The target is the PglD N-terminal domain-containing protein from Lewinella sp. 4G2, and the sequence shown may be one domain of a longer protein. PglD proteins are best known as sugar-modifying acetyltransferases in bacterial protein glycosylation.

Target sequence: MGTNDLNTQPILVGMGGHALVVRELLESLGFSPKGYLDDSSGDDFAEKLPYLGSESSPEIQPLLREHPLCITVGTNAIRARLDEQLSSLGGQILEPIIHPTAYVSDSASLAAGTQVLPQAAVNARSVVGRCVIINTSAIVEHECQIGDYCHLAPGSVLAGNVTLGKSVFVGANASIIQGIKVGEKVIIGAGAVVIRDVPAGATVVGNPARIIKLR

The site is a mostly loop-built surface. One part comprises Asn4 to Thr8, a short helical stretch from Glu27 to Leu29, then Gly30 and Phe31. The other includes Pro68, the run from Leu94 to Ile98, Pro100, and the loop from Val104 to Leu110. It mixes greasy side chains, exposed backbone and two acidic residues that matter here, Glu95 and Asp106.

The binder is a 91-residue helical miniprotein, and its starting form is the first incumbent.

Starting binder: MSEAEARRESVRRRARFYRRLLEGKLRELEEAERRYGPDSPEARRARRRYRNAKRYLRQIFRNFYRELYGPGSRPFTTDAEQDAFLRELLS

Backbone model:
Amino acid sequence: MGTNDLNTQPILVGMGGHALVVRELLESLGFSPKGYLDDSSGDDFAEKLPYLGSESSPEIQPLLREHPLCITVGTNAIRARLDEQLSSLGGQILEPIIHPTAYVSDSASLAAGTQVLPQAAVNARSVVGRCVIINTSAIVEHECQIGDYCHLAPGSVLAGNVTLGKSVFVGANASIIQGIKVGEKVIIGAGAVVIRDVPAGATVVGNPARIIKLR
Amino acid sequence: MSEAEARRESVRRRARFYRRLLEGKLRELEEAERRYGPDSPEARRARRRYRNAKRYLRQIFRNFYRELYGPGSRPFTTDAEQDAFLRELLS
């Protein structure tokens, strides 16, 4: 395996529970992760994946130029910070990864770093930003626009023409009806049913969803 | 180098890697069929891996097409069209 195989050996950035899911996806697609970056060496959860150092350490900078990065942190703000930090040092984020059981329409587009997990769907003409997590069985219907660093938790559903700002979290089994606009950094609680636009920074819960916090 | 030229060169480098990945999976399938027979468990597993890789990489290559020709462009829909796109891009 020469330098031509750089993309087959991504480096995982952040080694938590979500990283286990993404590691399995990468391996199922034929990648052989090089190792991981984290603030400190992991525990037994790393399961023989080499610890390559802290993402803030200068010793890892040659690795950033040789291996694409897969940021495996579920928390939106942390994932965004890591993408900005490592990209500024010349790191290259891996192309989107799509589980073999997921559906992604030919007319949809996904930016680098986006992860589409098992049984998720991304339908016609939807545009998905950078480093988005579309988690297990999440559904993005037609003509949605999803900002960078969003996380659609398992079983969440966006109906058609939904717009999410950057860093939105859509909780497990939550749903958003057609045409809704959700501002950046909104948190939608698990099981919530969103039937009206949500202003940036809000936390909403319930059916119908209502604001319980506004930052 | 112009922005358009830089974009095309970046896409070429990435597409070359992914084409090689797909070709590798095909070679693994062909070797398994030759060595163990087309109906063997080994060949069936390699065929599954090749089909999965092919479906995944279709999405990636179509993203590359849209990256070059714009988000409203209509990329290829068949294997033959995909091969033609990649051949021209990587020539």
């Amino acid at each position: 395996m020469g330098t031509n195989d750089l993309n087959t050996q991504p480096i995982l950035v952040g080694m938590g529970g979500h990283a286990l899911v993404v590691r399995e996806l990468l391996e199922s697609l034929g990648f052989s992760p090089k190792g991981y970056l984290d603030d400190s060496s992991g525990d037994d959860f790393a399961e023989k994946l080499p610890y390559l150092g802290s993402e803030s350490s200068p010793e890892i900078q040659p690795l950033l130029r040789e291996h694409p990065l897969c940021i495996t942190v579920g928390t939106n703000a942390i994932r965004a910070r890591l993408d900005e930090q490592l990209s500024s040092l010349g790191g290259q984020i891996l192309e989107p990864i799509i589980h073999p059981t997921a559906y992604v329409s030919d007319s949809a587009s996904l930016a680098a770093g986006t992860q589409v997990l098992p049984q998720a769907a991304v339908n016609a003409r939807s545009v998905v930003g950078r480093c988005v997590i579309i988690n297990t069985s999440a559904i993005v219907e037609h003509e949605c626009q999803i900002g960078d660093y969003c996380h659609l938790a398992p079983g969440s559903v966006l109906a058609g023409n939904v717009t999410l700002g950057k860093s939105v979290f859509v909780g497990a089994n939550a749903s958003i009806i057609q045409g809704i606009k959700v501002g950046e950094k909104v948190i939608i609680g698990a099981g919530a049913v969103v039937i009206r636009d949500v202003p940036a920074g809000a936390t909403v819960v319930g059916n119908p969803a209502r604001i319980i916090k506004l930052r | 180098m112009s922005e358009a030229e830089a974009r095309r060169e970046s896409v070429r480098r990435r597409a070359r890697f992914y084409r090689r990945l797909l070709e590798g999976k095909l070679r693994e399938l062909e070797e398994a069929e030759r060595r163990y027979g087309p109906d063997s468990p080994e060949a069936r597993r390699a065929r599954r891996r090749y089909r999965n890789a092919k479906r995944y990489l279709r999405q990636i290559f179509r993203n590359f097409y849209r990256e070059l020709y714009g988000p409203g462009s209509r990329p290829f829909t068949t294997d033959a069209e995909q091969d033609a796109f990649l051949r021209e891009l990587l020539s």

Helices 1 and 2 make the contacts. On helix 1, Arg14 forms a salt bridge with target Glu95, Phe17 sits against Asn7, Thr8 and Phe31, and Tyr18 lies on Glu95. On helix 2, Tyr56 covers Leu29, Ile97 and Ile98, Ile60 meets Glu95 and Pro96, and Arg55, Arg62 and Arg66 hydrogen-bond to target backbone. The structures and all effects on binding are computed, read from a structure prediction model's assessment of the interface; nothing was measured.

## Trial 1

The substitutions are Tyr18Asn + Gln59His + Asn63Tyr. Predicted affinity is lower, and the incumbent stays. Asn18 keeps only a marginal touch on target Glu95, where Tyr18 lay flat against it. His59 holds Gln59's contacts with Ile98 and Val104 and adds Asp106. Tyr63 gives up Asn63's hydrogen bond to the Leu110 backbone for contact with Glu95, Pro96 and Ala112, while Tyr56 loses its hydrogen bond to Pro96. The smaller side chain at 18 may cost contact, but the three changes cannot be separated.

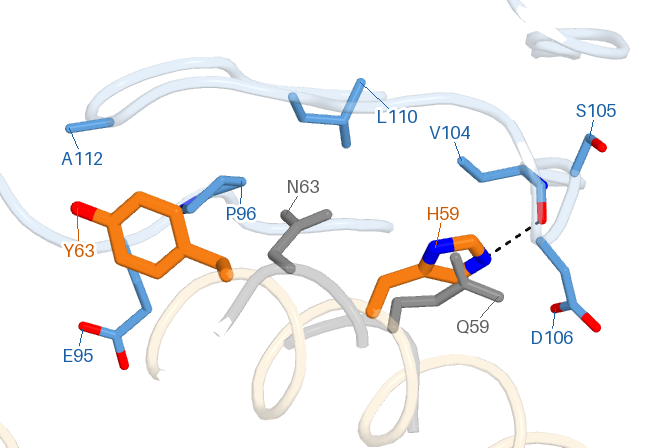
The old side chains (gray) and new ones (orange) for Gln59His and Asn63Tyr, with target residues including Glu95, Pro96, Val104 and Asp106 in blue. Dashes in these pictures mark polar contacts in a single prediction; the text counts only contacts that most of the models share.

## Trial 2

Arg14Lys + Arg55Met + Ile60Asn are made together on the starting design. Predicted affinity is far lower, so none is kept. In the incumbent, Arg14 pairs with Glu95, Arg55 hydrogen-bonds to the Pro100 backbone, and Ile60 rests on Glu95 and Pro96. The model cannot place the altered binder with confidence, so its new contacts cannot be read. Met55 has no side-chain group suited to replacing Arg55's hydrogen bond, which may contribute; Lys14, by contrast, keeps its positive charge.

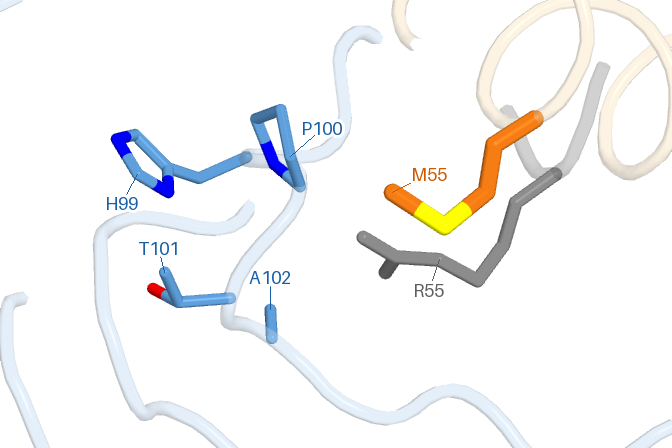
Arg55Met beside target residues His99, Pro100, Thr101 and Ala102.

## Trial 3

This trial changes three helix 1 residues: Arg14Trp + Phe17Gln + Arg20Tyr. The result is lower predicted affinity, and the starting design remains the incumbent. Trp14 trades the salt bridge with Glu95 for contact with Asn7 and Pro68. Gln17 hydrogen-bonds to the backbone of Asn4 and Asn7 and also touches Asp5, but leaves Thr8 and Phe31. Tyr20 only grazes Asp5, and nearby Leu21 gains Thr8. A plausible reading is that the new contacts do not repay the lost charge pairing and aromatic contact, though no single change can be blamed.

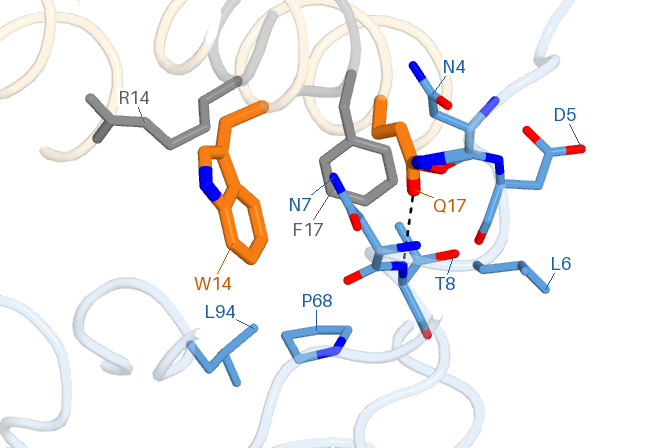
Arg14Trp and Phe17Gln, with target residues including Asn4, Asn7, Thr8 and Pro68.

## Trial 4

Leu21Asp + Arg55Tyr come next. Predicted affinity falls a long way, and both are dropped. Leu21 had made slight contact with target Leu29, and Arg55 had hydrogen-bonded to the Pro100 backbone. The modelled complex is again too uncertain to show what replaces these. An acidic side chain is a poor partner for greasy Leu29, which may be part of the cause, but the pair was not split.

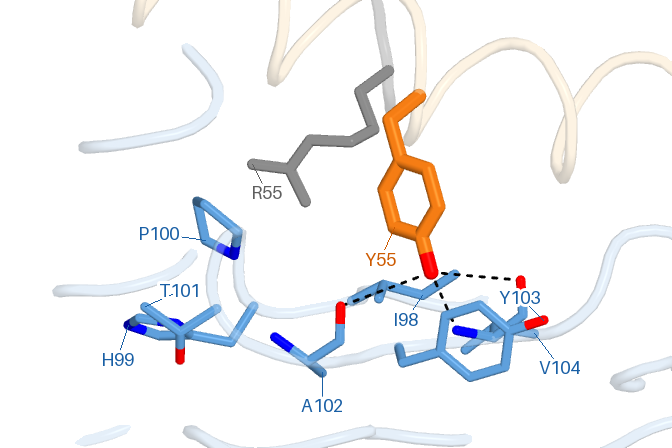
Arg55Tyr, with target residues including Ile98, His99, Pro100 and Val104.

## Trial 5

Here the substitutions are Tyr18Glu + Ile60Leu. Predicted affinity is far lower; the incumbent is unchanged. Both original side chains contact Glu95, and Ile60 also reaches Pro96. No trustworthy placement of the new complex emerges. Glu18 would bring negative charge towards the acidic Glu95, a likely source of repulsion, whereas Leu60 stays hydrophobic. Even so, the trial does not apportion the loss.

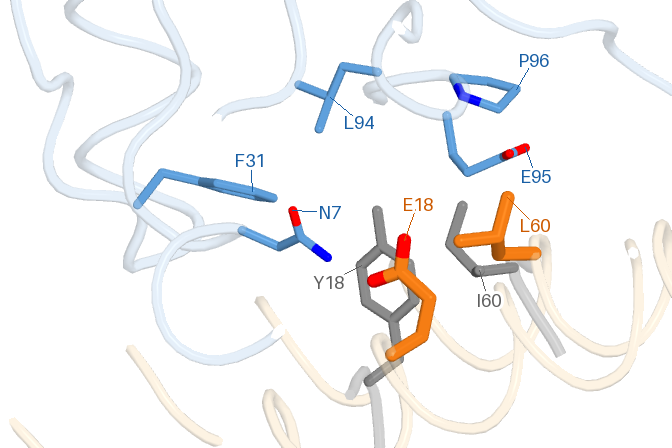
Tyr18Glu and Ile60Leu, with target residues including Phe31, Leu94, Glu95 and Pro96.

## Trial 6

Gln59His is tried alone. Predicted affinity is higher, and the His59 design becomes the incumbent. Around position 59 little moves: His59, like Gln59, lies on Ile98 and Val104 and hydrogen-bonds to the Val104 backbone. Elsewhere, Arg20 on helix 1 gains a salt bridge with target Asp5. The local contacts do not explain the gain.

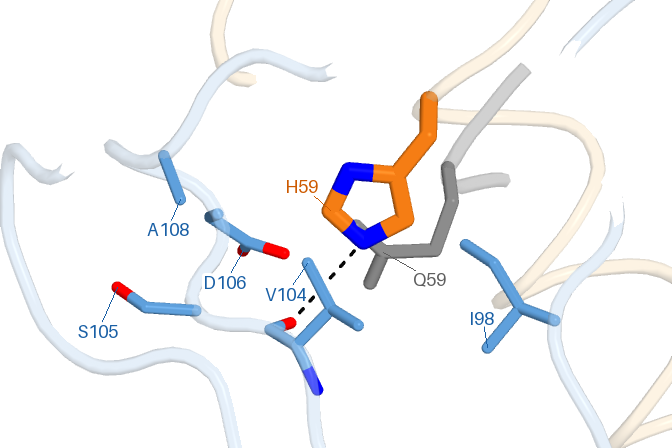
Gln59His, with target residues including Ile98, Val104, Asp106 and Ala108.

## Trial 7

On the His59 design, Tyr18Phe + Phe64Thr + Arg66Lys are introduced. Predicted affinity is far lower, and His59 alone carries forward. In the incumbent, Tyr18 contacts Phe31 and Glu95, Phe64 covers Glu95, and Arg66 lightly touches Ser109. The new arrangement is not confidently modelled. Thr64 is much smaller than Phe64 and lacks its aromatic ring, which could weaken the cover over Glu95, but the other two changes may matter as much.

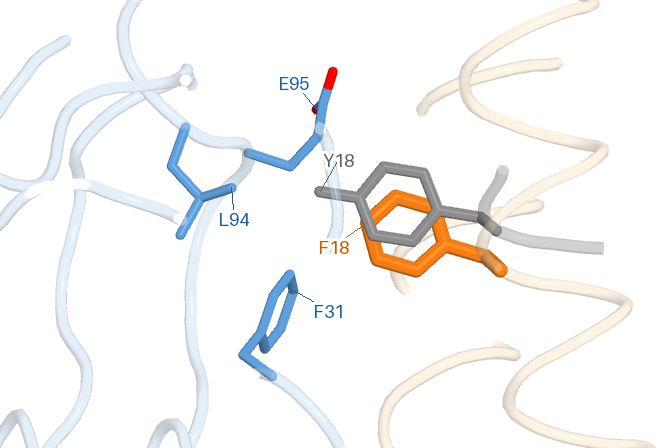
Tyr18Phe beside target residues Phe31, Leu94 and Glu95.

## Trial 8

Asn63His is a single substitution on helix 2. Predicted affinity is lower, so Asn63 is retained. His63 exchanges the hydrogen bond to the Leu110 backbone for contact with Pro96 and Ala111, and Tyr18 gains a hydrogen bond to Glu95. The bulkier ring may fit less well here, consistent with the Tyr63 combination in Trial 1.

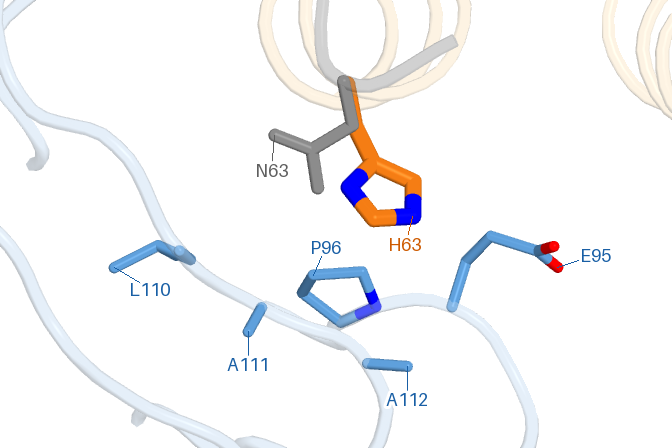
Asn63His, with target residues including Glu95, Pro96, Leu110 and Ala111.

## Trial 9

Arg49Ile + Asp83Glu are added to the His59 design. Predicted affinity is higher, and both enter the incumbent. Arg49 had no lasting contact; Ile49 lightly touches Ser28, Leu29 and Gly30. Residue 83, on helix 3, stays clear of the target either way. Phe17 now reaches Pro68 and Leu94, and Tyr18 hydrogen-bonds to the Glu95 backbone, while His59 and Asn63 lose their hydrogen bonds to Val104 and Leu110. A hydrophobic side chain near Leu29 may help, but the pair was not separated.

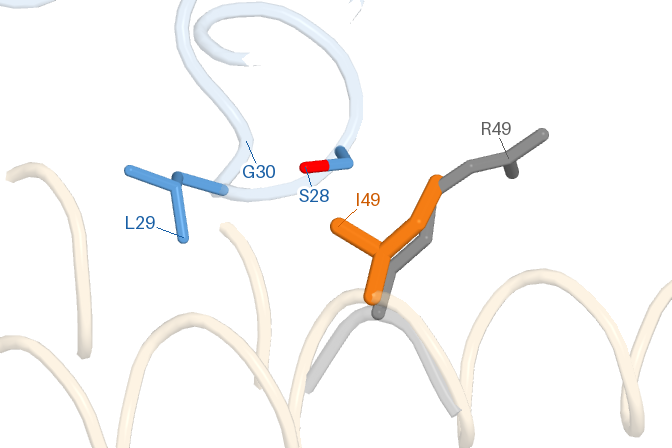
Arg49Ile, with the old binder laid onto the new pose, beside target residues Ser28, Leu29 and Gly30.

## Trial 10

Tyr56Ser is made alone. Predicted affinity is lower, and Tyr56 stays. Tyr56 spans Leu29, Phe31, Pro96, Ile97 and Ile98 and hydrogen-bonds to the Pro96 backbone. Ser56 keeps Leu29 and hydrogen-bonds to the Ile98 backbone instead. Phe17 also loses Thr8, Phe31 and Leu94. New polar contacts from Arg58 and Arg62 to Asp106, and from Asn63 to Leu110, do not compensate. Serine is probably too small to cover this greasy patch.

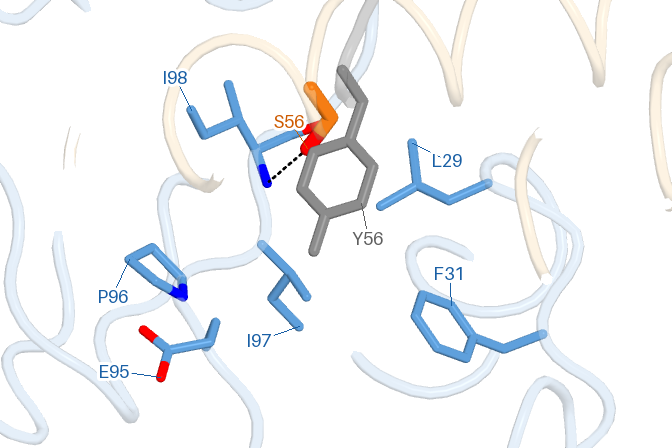
Tyr56Ser, with target residues including Leu29, Pro96, Ile97 and Ile98.

## Trial 11

Ala53Leu is the only change. Predicted affinity is essentially level, and the incumbent keeps Ala53. Leu53 makes fuller contact with target Leu29 than Ala53 did, and Asn63 regains its hydrogen bond to the Leu110 backbone. Why these additions bring no gain is not evident from the contacts.

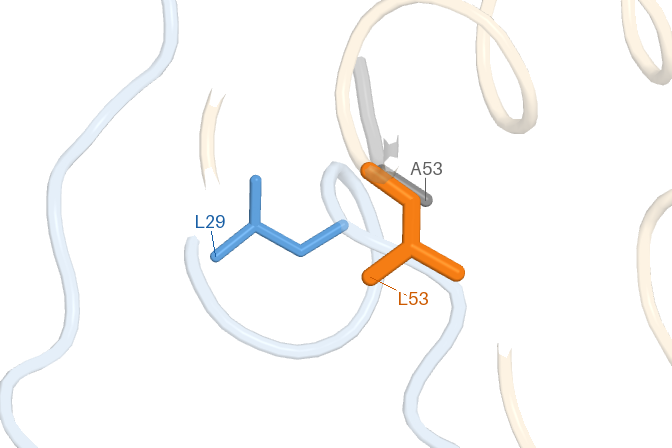
Ala53Leu beside target residue Leu29.

## Trial 12

Leu21His + Ala53Leu + Asn63Ser are combined. Predicted affinity is higher, and all three join the incumbent. His21 keeps Leu21's contacts with Thr8, Gly30 and Phe31 and adds a hydrogen bond to the Leu29 backbone. Leu53 and Ser63 make only slight contacts, much as their predecessors did, and Tyr56 loses Phe31. The added hydrogen bond may help. Leu53 alone had no effect in Trial 11, but the shares of His21 and Ser63 remain unresolved.

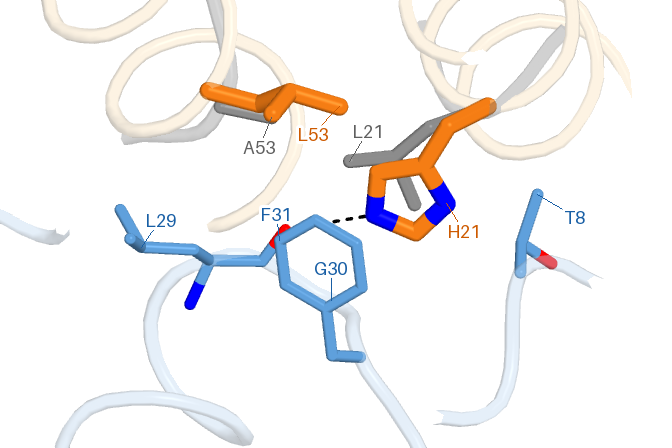
Leu21His and Ala53Leu beside target residues Thr8, Leu29, Gly30 and Phe31.

## Trial 13

Arg13Asp reverses a charge on helix 1. Predicted affinity is about the same, and Arg13 remains. Arg13 had little more than a glancing contact with Asn4; Asp13 rests on Thr3. The indifference to charge suggests that this position contributes little.

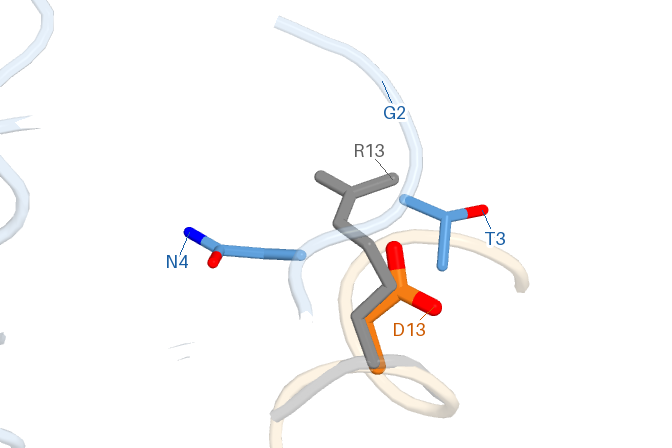
Arg13Asp beside target residues Gly2, Thr3 and Asn4.

## Trial 14

Arg55Ile + Arg66Phe replace two helix 2 arginines. Predicted affinity is lower, and both arginines stay. Ile55 loses the hydrogen bond to the Pro100 backbone and finds no stable partner. Phe66 loses the one to the Asp106 backbone and merely brushes that residue. Ile60 gains Pro96, but Phe17 leaves Pro68 and Tyr18 leaves Phe31. Neither new side chain can hydrogen-bond, a likely contributor to the joint loss.

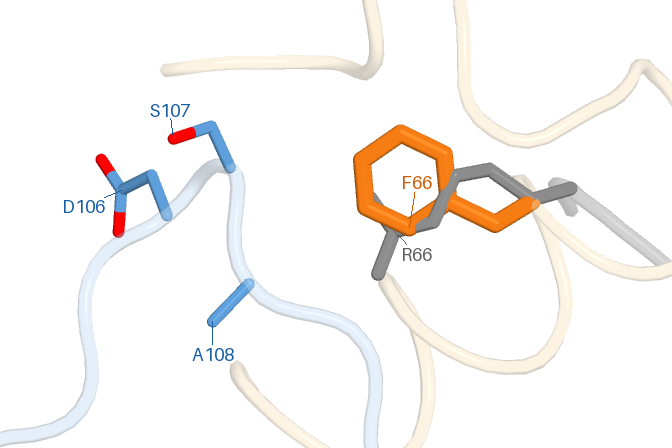
Arg66Phe beside target residues Asp106, Ser107 and Ala108.

## Trial 15

Tyr56Ile tests a hydrophobic replacement alone. Predicted affinity is lower, and Tyr56 is kept. Ile56 still covers Leu29 and Ile98 but loses Pro96, Ile97 and the hydrogen bond to the Pro96 backbone. Arg55 gains contacts at His99 and Pro100, and Arg62 hydrogen-bonds to the Asp106 backbone; Arg66 loses its own bond there, and Tyr18 leaves Phe31. Hydrophobicity without tyrosine's reach and hydroxyl appears insufficient.

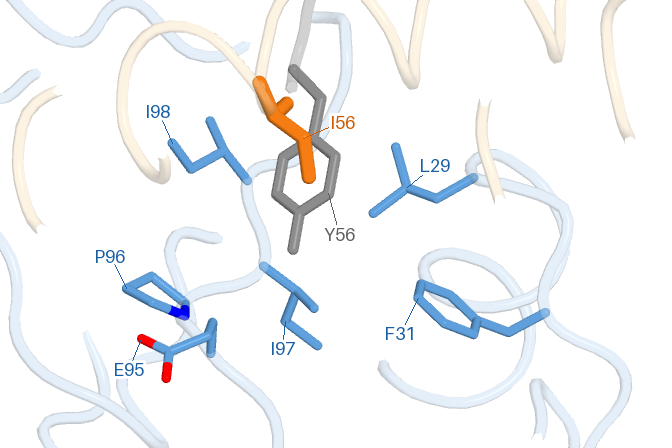
Tyr56Ile, with target residues including Leu29, Pro96, Ile97 and Ile98.

## The final design

The overall best is the incumbent from Trial 12, carrying Leu21His, Arg49Ile, Ala53Leu, Gln59His, Asn63Ser and Asp83Glu. Its predicted affinity is far higher than the starting design's, and its interface is confidently modelled.

Final binder: MSEAEARRESVRRRARFYRRHLEGKLRELEEAERRYGPDSPEARRARRIYRNLKRYLRHIFRSFYRELYGPGSRPFTTDAEQEAFLRELLS

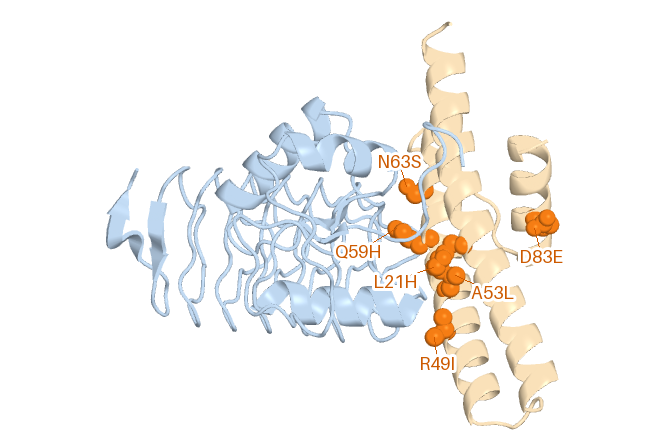
The whole final complex, with the target pale blue, the binder pale orange and the side chains that differ from the start shown as orange spheres.

## What this target wants from a binder

The predictions favor a large aromatic side chain that can also hydrogen-bond at binder position 56, facing Leu29 and Pro96 to Ile98. This is the clearest lesson, since serine and isoleucine each lower predicted affinity alone. Histidine at 59 is likewise supported by a single substitution, though its contacts do not say why. At 63, histidine is unfavorable alone; small serine is tolerated within a better combination.

Other lessons are less certain because changes came together. Keeping Arg14 near Glu95, and Arg55 and Arg66 near the Pro100 and Asp106 backbones, is the safer choice: every combination replacing any of them scores worse. The same holds for aromatic Phe17, Tyr18 and Phe64, and for Ile60. Histidine at 21 and isoleucine at 49 belong to favorable combinations, without proof of their separate worth.

Best avoided are small or purely greasy replacements at 56 and, more tentatively, acidic side chains at 18, near Glu95, and at 21, near Leu29. Positions 13 and 53 offer little leverage: the substitutions tried there alone leave predicted affinity essentially unmoved.